The target is a tail assembly chaperone from Caudoviricetes.

Target sequence: MLRIKRTEEAKQAPLKKVKTEAVCRVNCVADEVRRLYITPIAGQELIYMKKEEEAKAFLAIETEPEDLSEFPFIGSEIGSTGMSPREVAEVFYERSQAWKYIGVMIERLRVNALSGIKTASSEEEVNQLVEFYEEDMEELR

Starting nanobody, numbered sequentially along the chain: DVQLVESGGGLVQPGGSLRLSCAASESLLSIRLLAWYRQGPGEQRELVAVITLDGIIYYADSVKGRFTISRDNAKNMVYLLMSNLRPEDTAVYYCNRVRREPWGQGTQVTVSS

This is the structural model for those sequences.
């Protein structure tokens, strides 16, 4: 009884430590990937929304407008990038879509990984979960 | 270079169903995140669904509850089962790796009376 109890405590201690470290790693990787898409500057989310609105409106027009006064964000990018107004609008739209789905995908992958770590019964299972999670997150970088 | 070839599109009435297929030129086990995108007339390409190698799935709000993505890694196939189709689902549908080029030819889905 005493020997068996000590063996189980010894097994649980390493697994608990592995799980704690894995949770930290999962959250750290999520933060790293989020920072690729979300600049931590106040008001940046509003700017992304306005760029998306502008891009959608511009791309819905079959004939490229001569006057860009209604598209100030698109207009501001033309001189600095060498892109046409339509190319700028396409970039804004692509970034907006990536931002929307990437954030949801990161959270789904993070929650799924944390849930798997919680119920894992071995160090090998935890390590495999983290490895697959990191490989999935690499695809989002 | 992995080639992904879409098929299964066609003309369907509103409320109908279609299953799109995507055949990979090499093992899907080398591709962790696979996605379906669509581009409607006069619109920009949009993400429809993503599936990971381990079966974690994302759906765009516009298709959630109506579309089902799946992958059969043994057959190197990705599927999109579309149910309760609406005219707004009319688009060319593309299968691709997440955030990767080039795009395939796509497969046309037309939902019309």
């Amino acid at each position: 009884m005493l020997r068996i109890k000590r063996t189980e405590e010894a097994k649980q201690a390493p697994l608990k430590k592995v799980k704690t470290e894995a949770v930290c790693r999962v959250n750290c990787v999520a933060d790293e990937v989020r920072r690729l898409y979300i600049t931590p500057i106040a008001g940046q989310e509003l700017i992304y929304m306005k760029k998306e609105e502008e891009a959608k409106a511009f791309l819905a027009i079959e004939t490229e407008p001569e006057d860009l006064s209604e598209f100030p964000f698109i207009g501001s990018e033309i001189g600095s990038t060498g892109m046409s107004p339509r190319e700028v609008a396409e970039v804004f739209y692509e970034r907006s879509q990536a931002w929307k789905y990437i954030g949801v995908m990161i959270e789904r992958l993070r929650v799924n990984a944390l849930s798997g770590i919680k119920t894992a019964s071995s160090e090998e299972e935890v390590n495999q979960l983290v490895e697959f999670y990191e490989e999935d997150m690499e695809e989002l970088r | 270079d992995v080639q992904l070839v879409e098929s299964g599109g066609g003309l369907v009435q509103p409320g109908g169903s279609l299953r799109l297929s995507c055949a990979a030129s090499e093992s899907l086990l080398s591709i962790r995140l696979l996605a379906w995108y669509r581009q409607g007339p006069g619109e920009q390409r949009e993400l429809v669904a993503v599936i990971t190698l381990d079966g974690i799935i994302y759906y765009a709000d516009s298709v959630k509850g109506r579309f089902t993505i799946s992958r059969d890694n043994a057959k190197n196939m990705v599927y999109l089962l579309m149910s309760n189709l609406r005219p707004e689902d009319t688009a060319v549908y593309y299968c691709n790796r997440v955030r990767r080029e080039p795009w395939g030819q796509g497969t046309q889905v037309t939902v019309s009376s």

All structures and binding effects here are computational predictions, not experimental measurements.

## L34V+V98P

True or false: L34V+V98P is predicted to bind less tightly than the starting design?

Prediction: False, it binds more tightly and becomes the incumbent. Position 34 in CDR1 makes no steady target contact with either side chain. In CDR3, V98 rests against target Y101, which P98 only grazes. Binder V50 now meets Y101 and binder R99 hydrogen-bonds to the backbone of target L140, while some other contacts disappear. Proline may stiffen the loop helpfully, but neither substitution is tested alone.

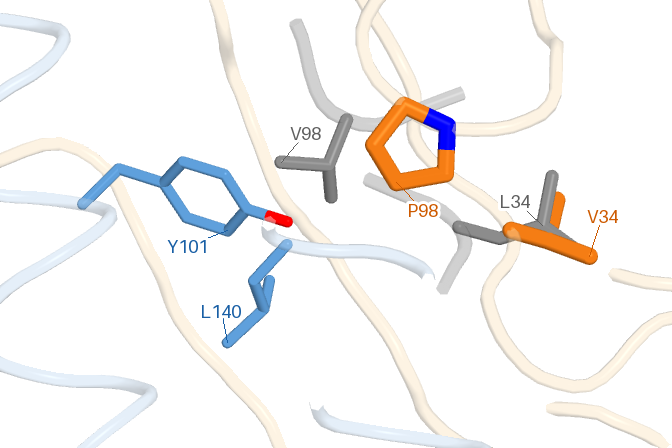
L34V+V98P near target Y101 and L140, with old side chains gray, new ones orange and target residues blue. Each close-up shows one of several predicted models, with close polar atoms joined by dashes; the text counts only contacts that most of the models share.

## L33T

How does L33T compare with the incumbent in predicted affinity?

Prediction: It falls short. In CDR1, L33 lies against target D136 and E139. Threonine trades that packing for a hydrogen bond to E139. Despite new contacts elsewhere, the smaller, polar side chain seems a poor exchange for leucine's nonpolar bulk.

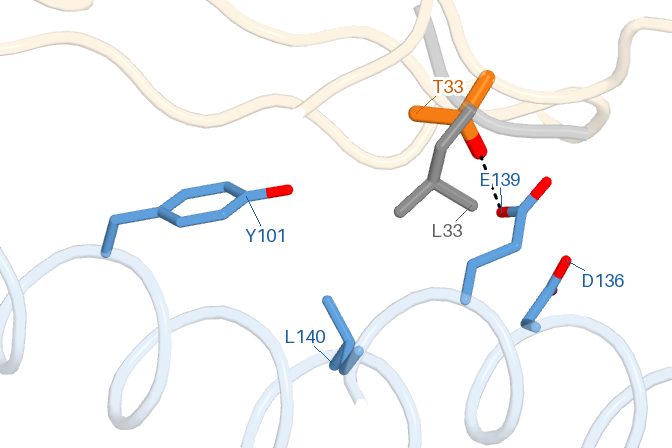
L33T with target Y101, D136, E139 and L140.

## D54G

Does D54G strengthen or weaken the modelled complex?

Prediction: It strengthens it, and D54G is carried forward. D54 in CDR2 puts a negative charge close to target D136, also negative. Glycine removes that charge and just brushes target F132, while binder R32 regains a hydrogen bond to the F132 backbone and settles against E139. Relief of charge repulsion is a likely contributor.

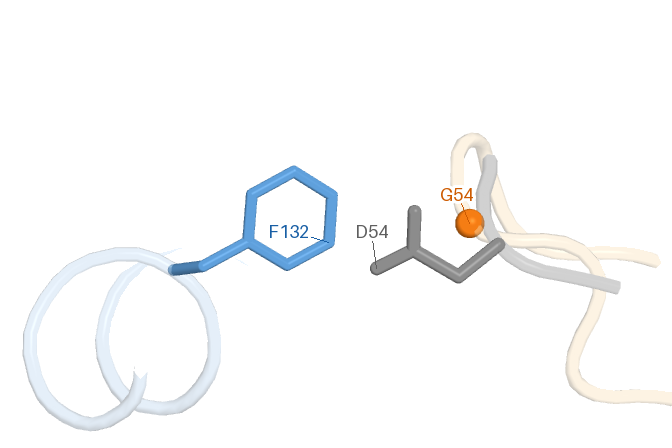
D54G beside target F132.

## T52V

True or false: T52V is expected to bind less tightly than the incumbent?

Prediction: True. T52 in CDR2 has only glancing contact with target M105 and L109. Valine, similar in shape but without the hydroxyl, fits against L109, yet binder R32 loses the contacts it has just gained. The hydroxyl may help keep the neighbouring loops in place.

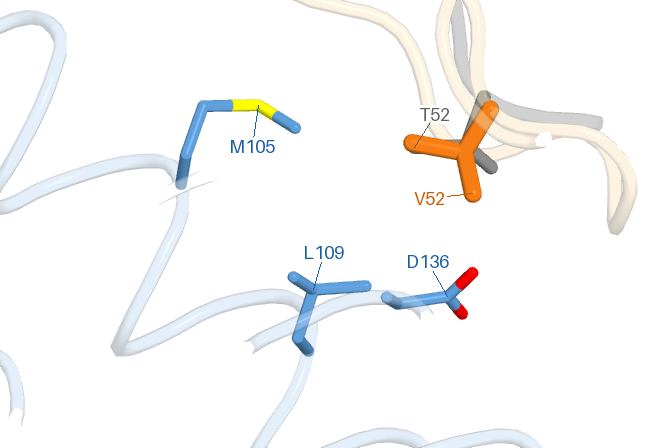
T52V with target M105, L109 and D136.

## I57Q

Where does I57Q stand against the incumbent in predicted affinity?

Prediction: It is a close match, so I57 stays. This CDR2 position hydrogen-bonds to target R108 through its backbone, which glutamine does just as isoleucine does. That probably explains the tolerance, although binder P98 loses contact with target Y101.

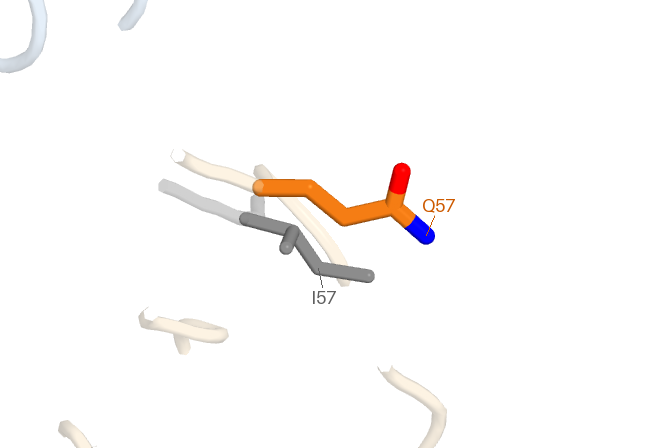
I57Q, with no target residue close enough to be drawn.

## R32K

Is R32K expected to strengthen or weaken the complex?

Prediction: It weakens it greatly. R32 in CDR1 forms salt bridges with target E135 and D136, leans on E139 and hydrogen-bonds to the F132 backbone. With lysine, no reliable binding arrangement emerges. Positive charge alone appears insufficient: arginine's longer reach and broad, flat guanidinium group can serve several partners at once.

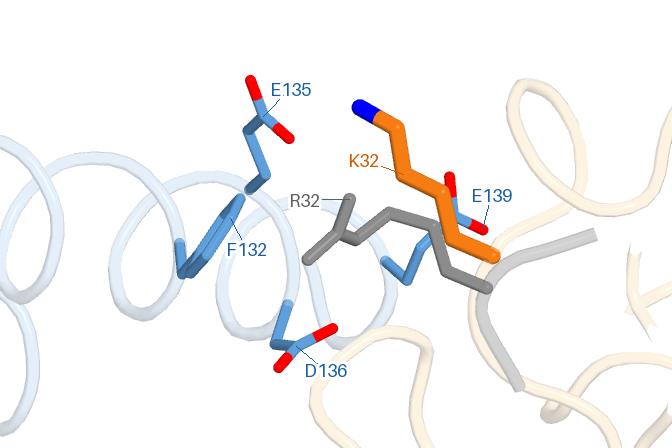
R32K with target F132, E135, D136 and E139.

## L33R

True or false: L33R is predicted to bind less tightly than the incumbent?

Prediction: True, by a wide margin. L33 rests against target E139, and arginine might seem a natural partner for that acid, but the mutant cannot be placed on the target with confidence. Together with L33T, this suggests that the site prefers a nonpolar side chain despite the nearby charges.

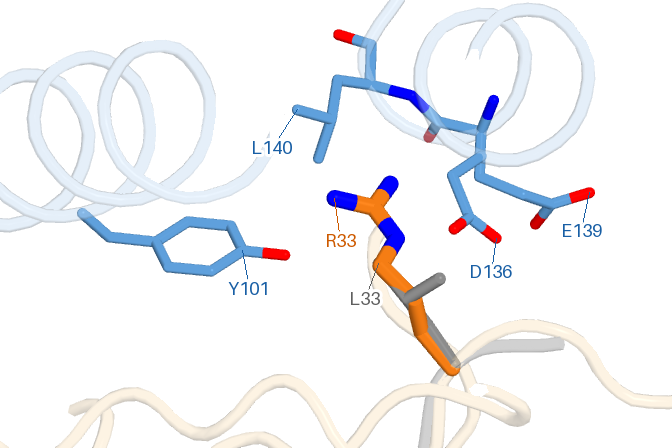
L33R laid onto the earlier design's pose, with target Y101, D136, E139 and L140.

## R32E+T52P

How does R32E+T52P measure up to the incumbent in computed affinity?

Prediction: It falls far short. No dependable pose emerges. Glutamate would put a negative charge where R32 pairs with target E135 and D136, and proline could distort CDR2 where T52 skims target M105 and L109. Either could be responsible.

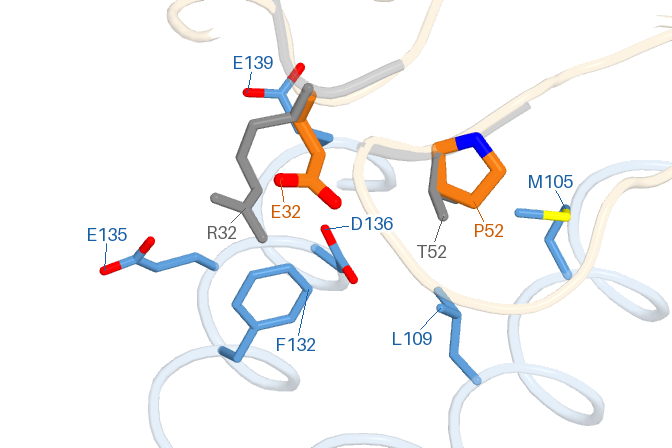
R32E+T52P laid onto the earlier design's pose, with target M105, L109, F132, E135, D136 and E139.

## Y58I

Does Y58I strengthen or weaken the predicted complex?

Prediction: It weakens it. Y58 in CDR2 covers target Y101, V104 and M105. Isoleucine keeps V104 and M105 and adds R108, but loses Y101. The nanobody shifts, and its V50 and P98 leave Y101 too. The aromatic ring seems to hold this part of the interface together.

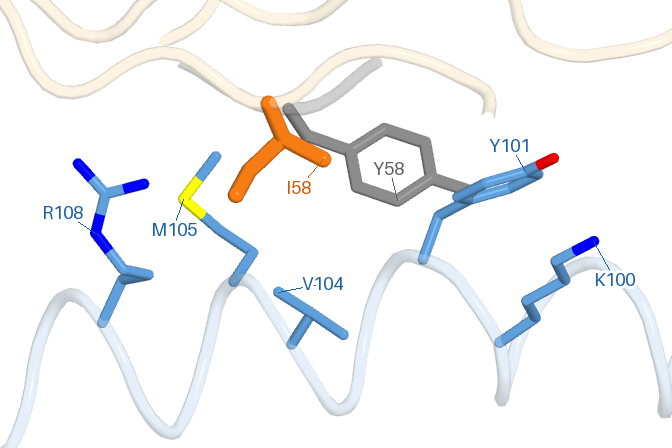
Y58I with target K100, Y101, V104, M105 and R108.

## Y58S

True or false: Y58S is modelled to bind less tightly than the incumbent?

Prediction: True, and the loss is large. Serine only skims the target patch that tyrosine covers, and binder V50 and P98 again lose target Y101. A hydroxyl without the ring does less well than isoleucine, suggesting that nonpolar surface matters most here.

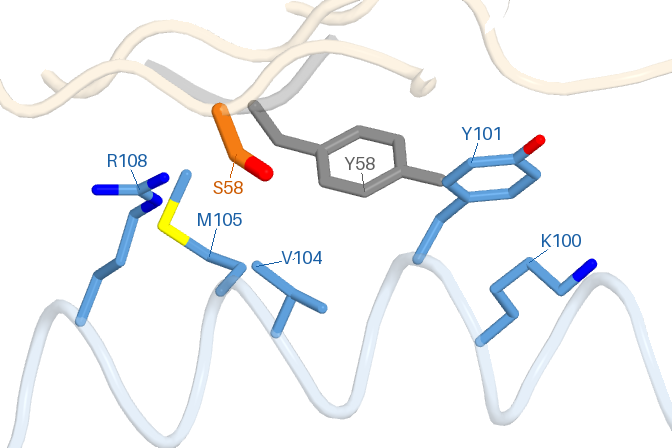
Y58S with target K100, Y101, V104, M105 and R108.

## I56K

How does the expected affinity of I56K compare with the incumbent's?

Prediction: It is far lower. I56 in CDR2 nestles among target M105, R108, L109 and N112. With lysine, the complex has no trustworthy arrangement. A charge probably sits badly against methionine and leucine, especially next to the positive R108.

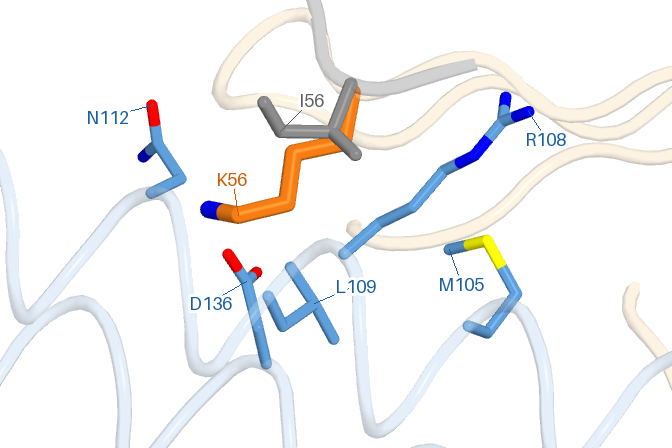
I56K laid onto the earlier design's pose, with target M105, R108, L109, N112 and D136.

## G54K

Does G54K make the modelled complex stronger or weaker?

Prediction: Much weaker. Where G54 hardly meets target F132, lysine forms salt bridges with target E135 and D136 and touches E139, adding a hydrogen bond from its backbone. These attractive contacts do not explain the result. Lysine may compete with binder R32 for the same acids, or the loop may need glycine's flexibility.

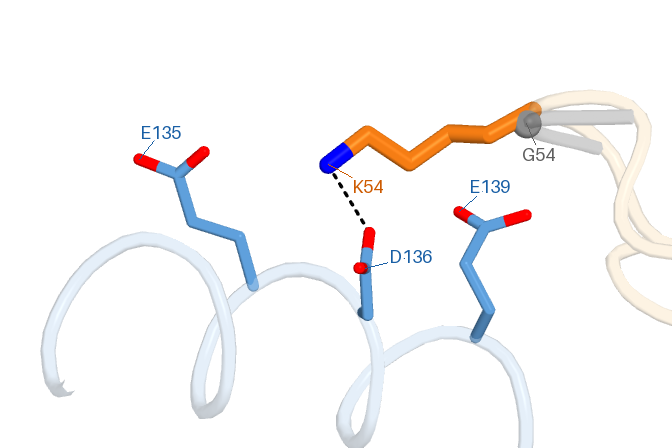
G54K with the old binder laid onto the new pose, beside target E135, D136 and E139.

## L53V

True or false: L53V is predicted to bind less tightly than the incumbent?

Prediction: False, binding is roughly equal, and L53 stays. In CDR2, L53 has no steady target contact at this stage, whereas valine sits against target F132. The added contact brings no clear benefit, so either aliphatic side chain seems acceptable.

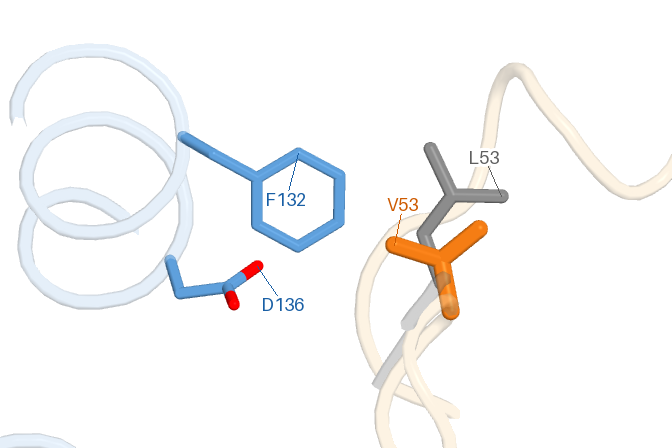
L53V with target F132 and D136.

## P98I+R99Y

How does P98I+R99Y fare against the incumbent in predicted affinity?

Prediction: It falls well below it. In CDR3, position 98 moves from target Y101 to L140. R99's hydrogen bonds to target Y37 and the L140 backbone give way to a tyrosine resting on target A98, and binder Y58 loses target M105. The missing hydrogen bonds are a plausible cause, but the two substitutions cannot be separated here.

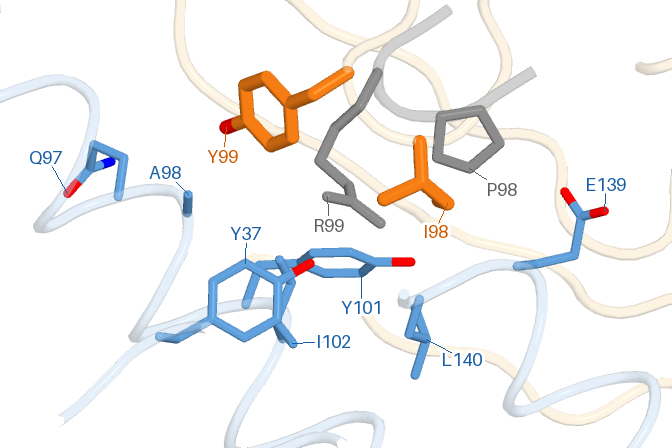
P98I+R99Y with target Y37, Q97, A98, Y101, I102, E139 and L140.

## R32S

Is the complex predicted to be stronger or weaker with R32S?

Prediction: Far weaker. The mutant finds no convincing position on the target. Serine is short and neutral, so it is unlikely to replace arginine's salt bridges to target E135 and D136 or reach the F132 backbone. Like R32K, this points to a need for arginine itself.

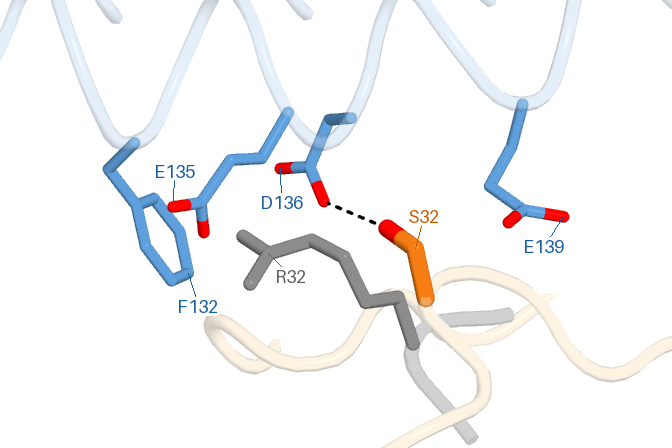
R32S with target F132, E135, D136 and E139.

## L33F

True or false: L33F is expected to bind less tightly than the incumbent?

Prediction: False, it binds more tightly and is the new incumbent. Leucine here meets only target E139, while phenylalanine also reaches M105, D136 and L140. Its broad ring appears to fill space between two helical stretches of the target, supplying nonpolar contact that threonine and arginine are ill suited to make.

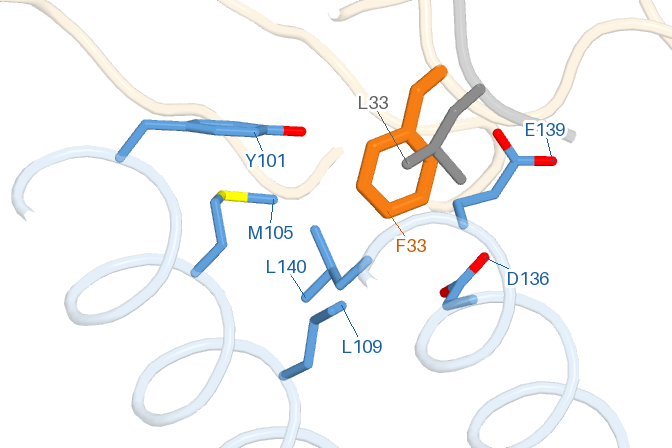
L33F with target Y101, M105, L109, D136, E139 and L140.

## F33I+P98I

How does F33I+P98I compare with the incumbent in modelled affinity?

Prediction: It matches it closely, so F33 and P98 stay. I33 keeps target D136, E139 and L140 but loses M105. I98 retains target Y101 and adds L140, and the binder's own Y37 gains a hydrogen bond to Y101. Gains may offset losses. The result also hints that R99Y is the costlier half of P98I+R99Y, though position 33 differs between those mutants.

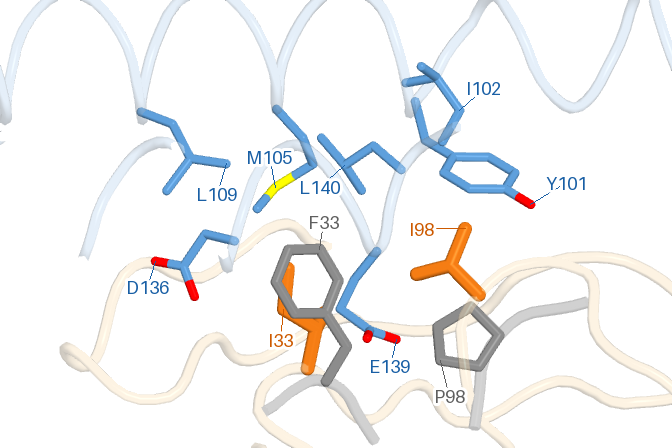
F33I+P98I with target Y101, I102, M105, L109, D136, E139 and L140.

## L53Y+Y58P

Does L53Y+Y58P strengthen or weaken the computed complex?

Prediction: It weakens it severely. The mutant's placement is too uncertain to read contacts from. In the incumbent, L53 now touches target F132, and Y58 covers target Y101, V104 and M105. Losing that ring fits the other results at position 58, and proline may also disturb the backbone, but L53Y could contribute.

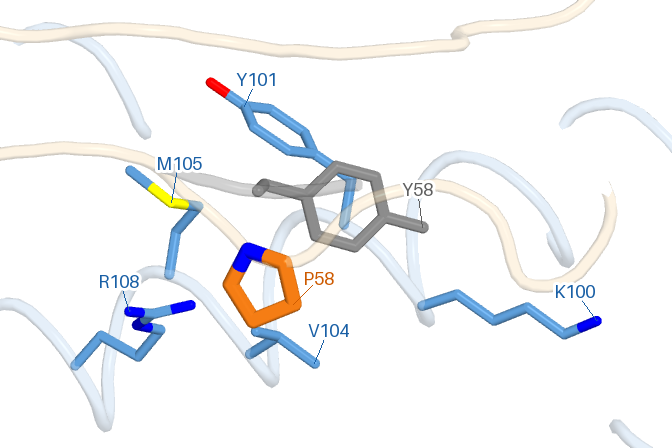
Y58P laid onto the earlier design's pose, with target K100, Y101, V104, M105 and R108.

## What the target wants

The best design carries L33F+L34V+D54G+V98P. It is predicted to bind far better than the starting nanobody, with a confidently modelled interface.

Final sequence: DVQLVESGGGLVQPGGSLRLSCAASESLLSIRFVAWYRQGPGEQRELVAVITLGGIIYYADSVKGRFTISRDNAKNMVYLLMSNLRPEDTAVYYCNRPRREPWGQGTQVTVSS

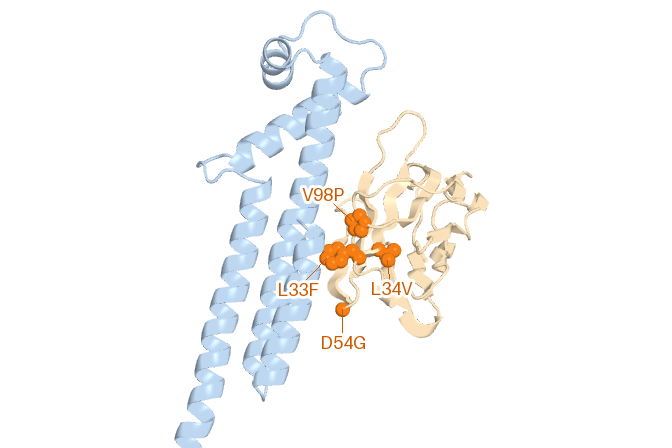
The final complex, with the target pale blue, the binder pale orange and side chains that differ from the start as orange spheres.

The predictions favor arginine at binder position 32, facing the target's acidic E135 and D136. They favor nonpolar bulk along the neighbouring helical surface: phenylalanine at 33 against target M105 and L140, isoleucine at 56 against M105 and L109, and tyrosine at 58 over Y101, V104 and M105. Glycine is preferred at 54 and threonine at 52. Binder R99, which hydrogen-bonds to target Y37 and the backbone of E139 and L140, looks worth keeping, though it is never changed alone. Binder positions 53 and 57 allow some freedom.

The predictions disfavor replacing binder R32, even with lysine, or giving up the ring at 58. They also disfavor polar or charged side chains at 33, lysine at 56, and either aspartate or lysine at 54. An acidic target patch is no general invitation to add positive charge: here the modelled interface does best with a well-placed arginine and close nonpolar packing beside it.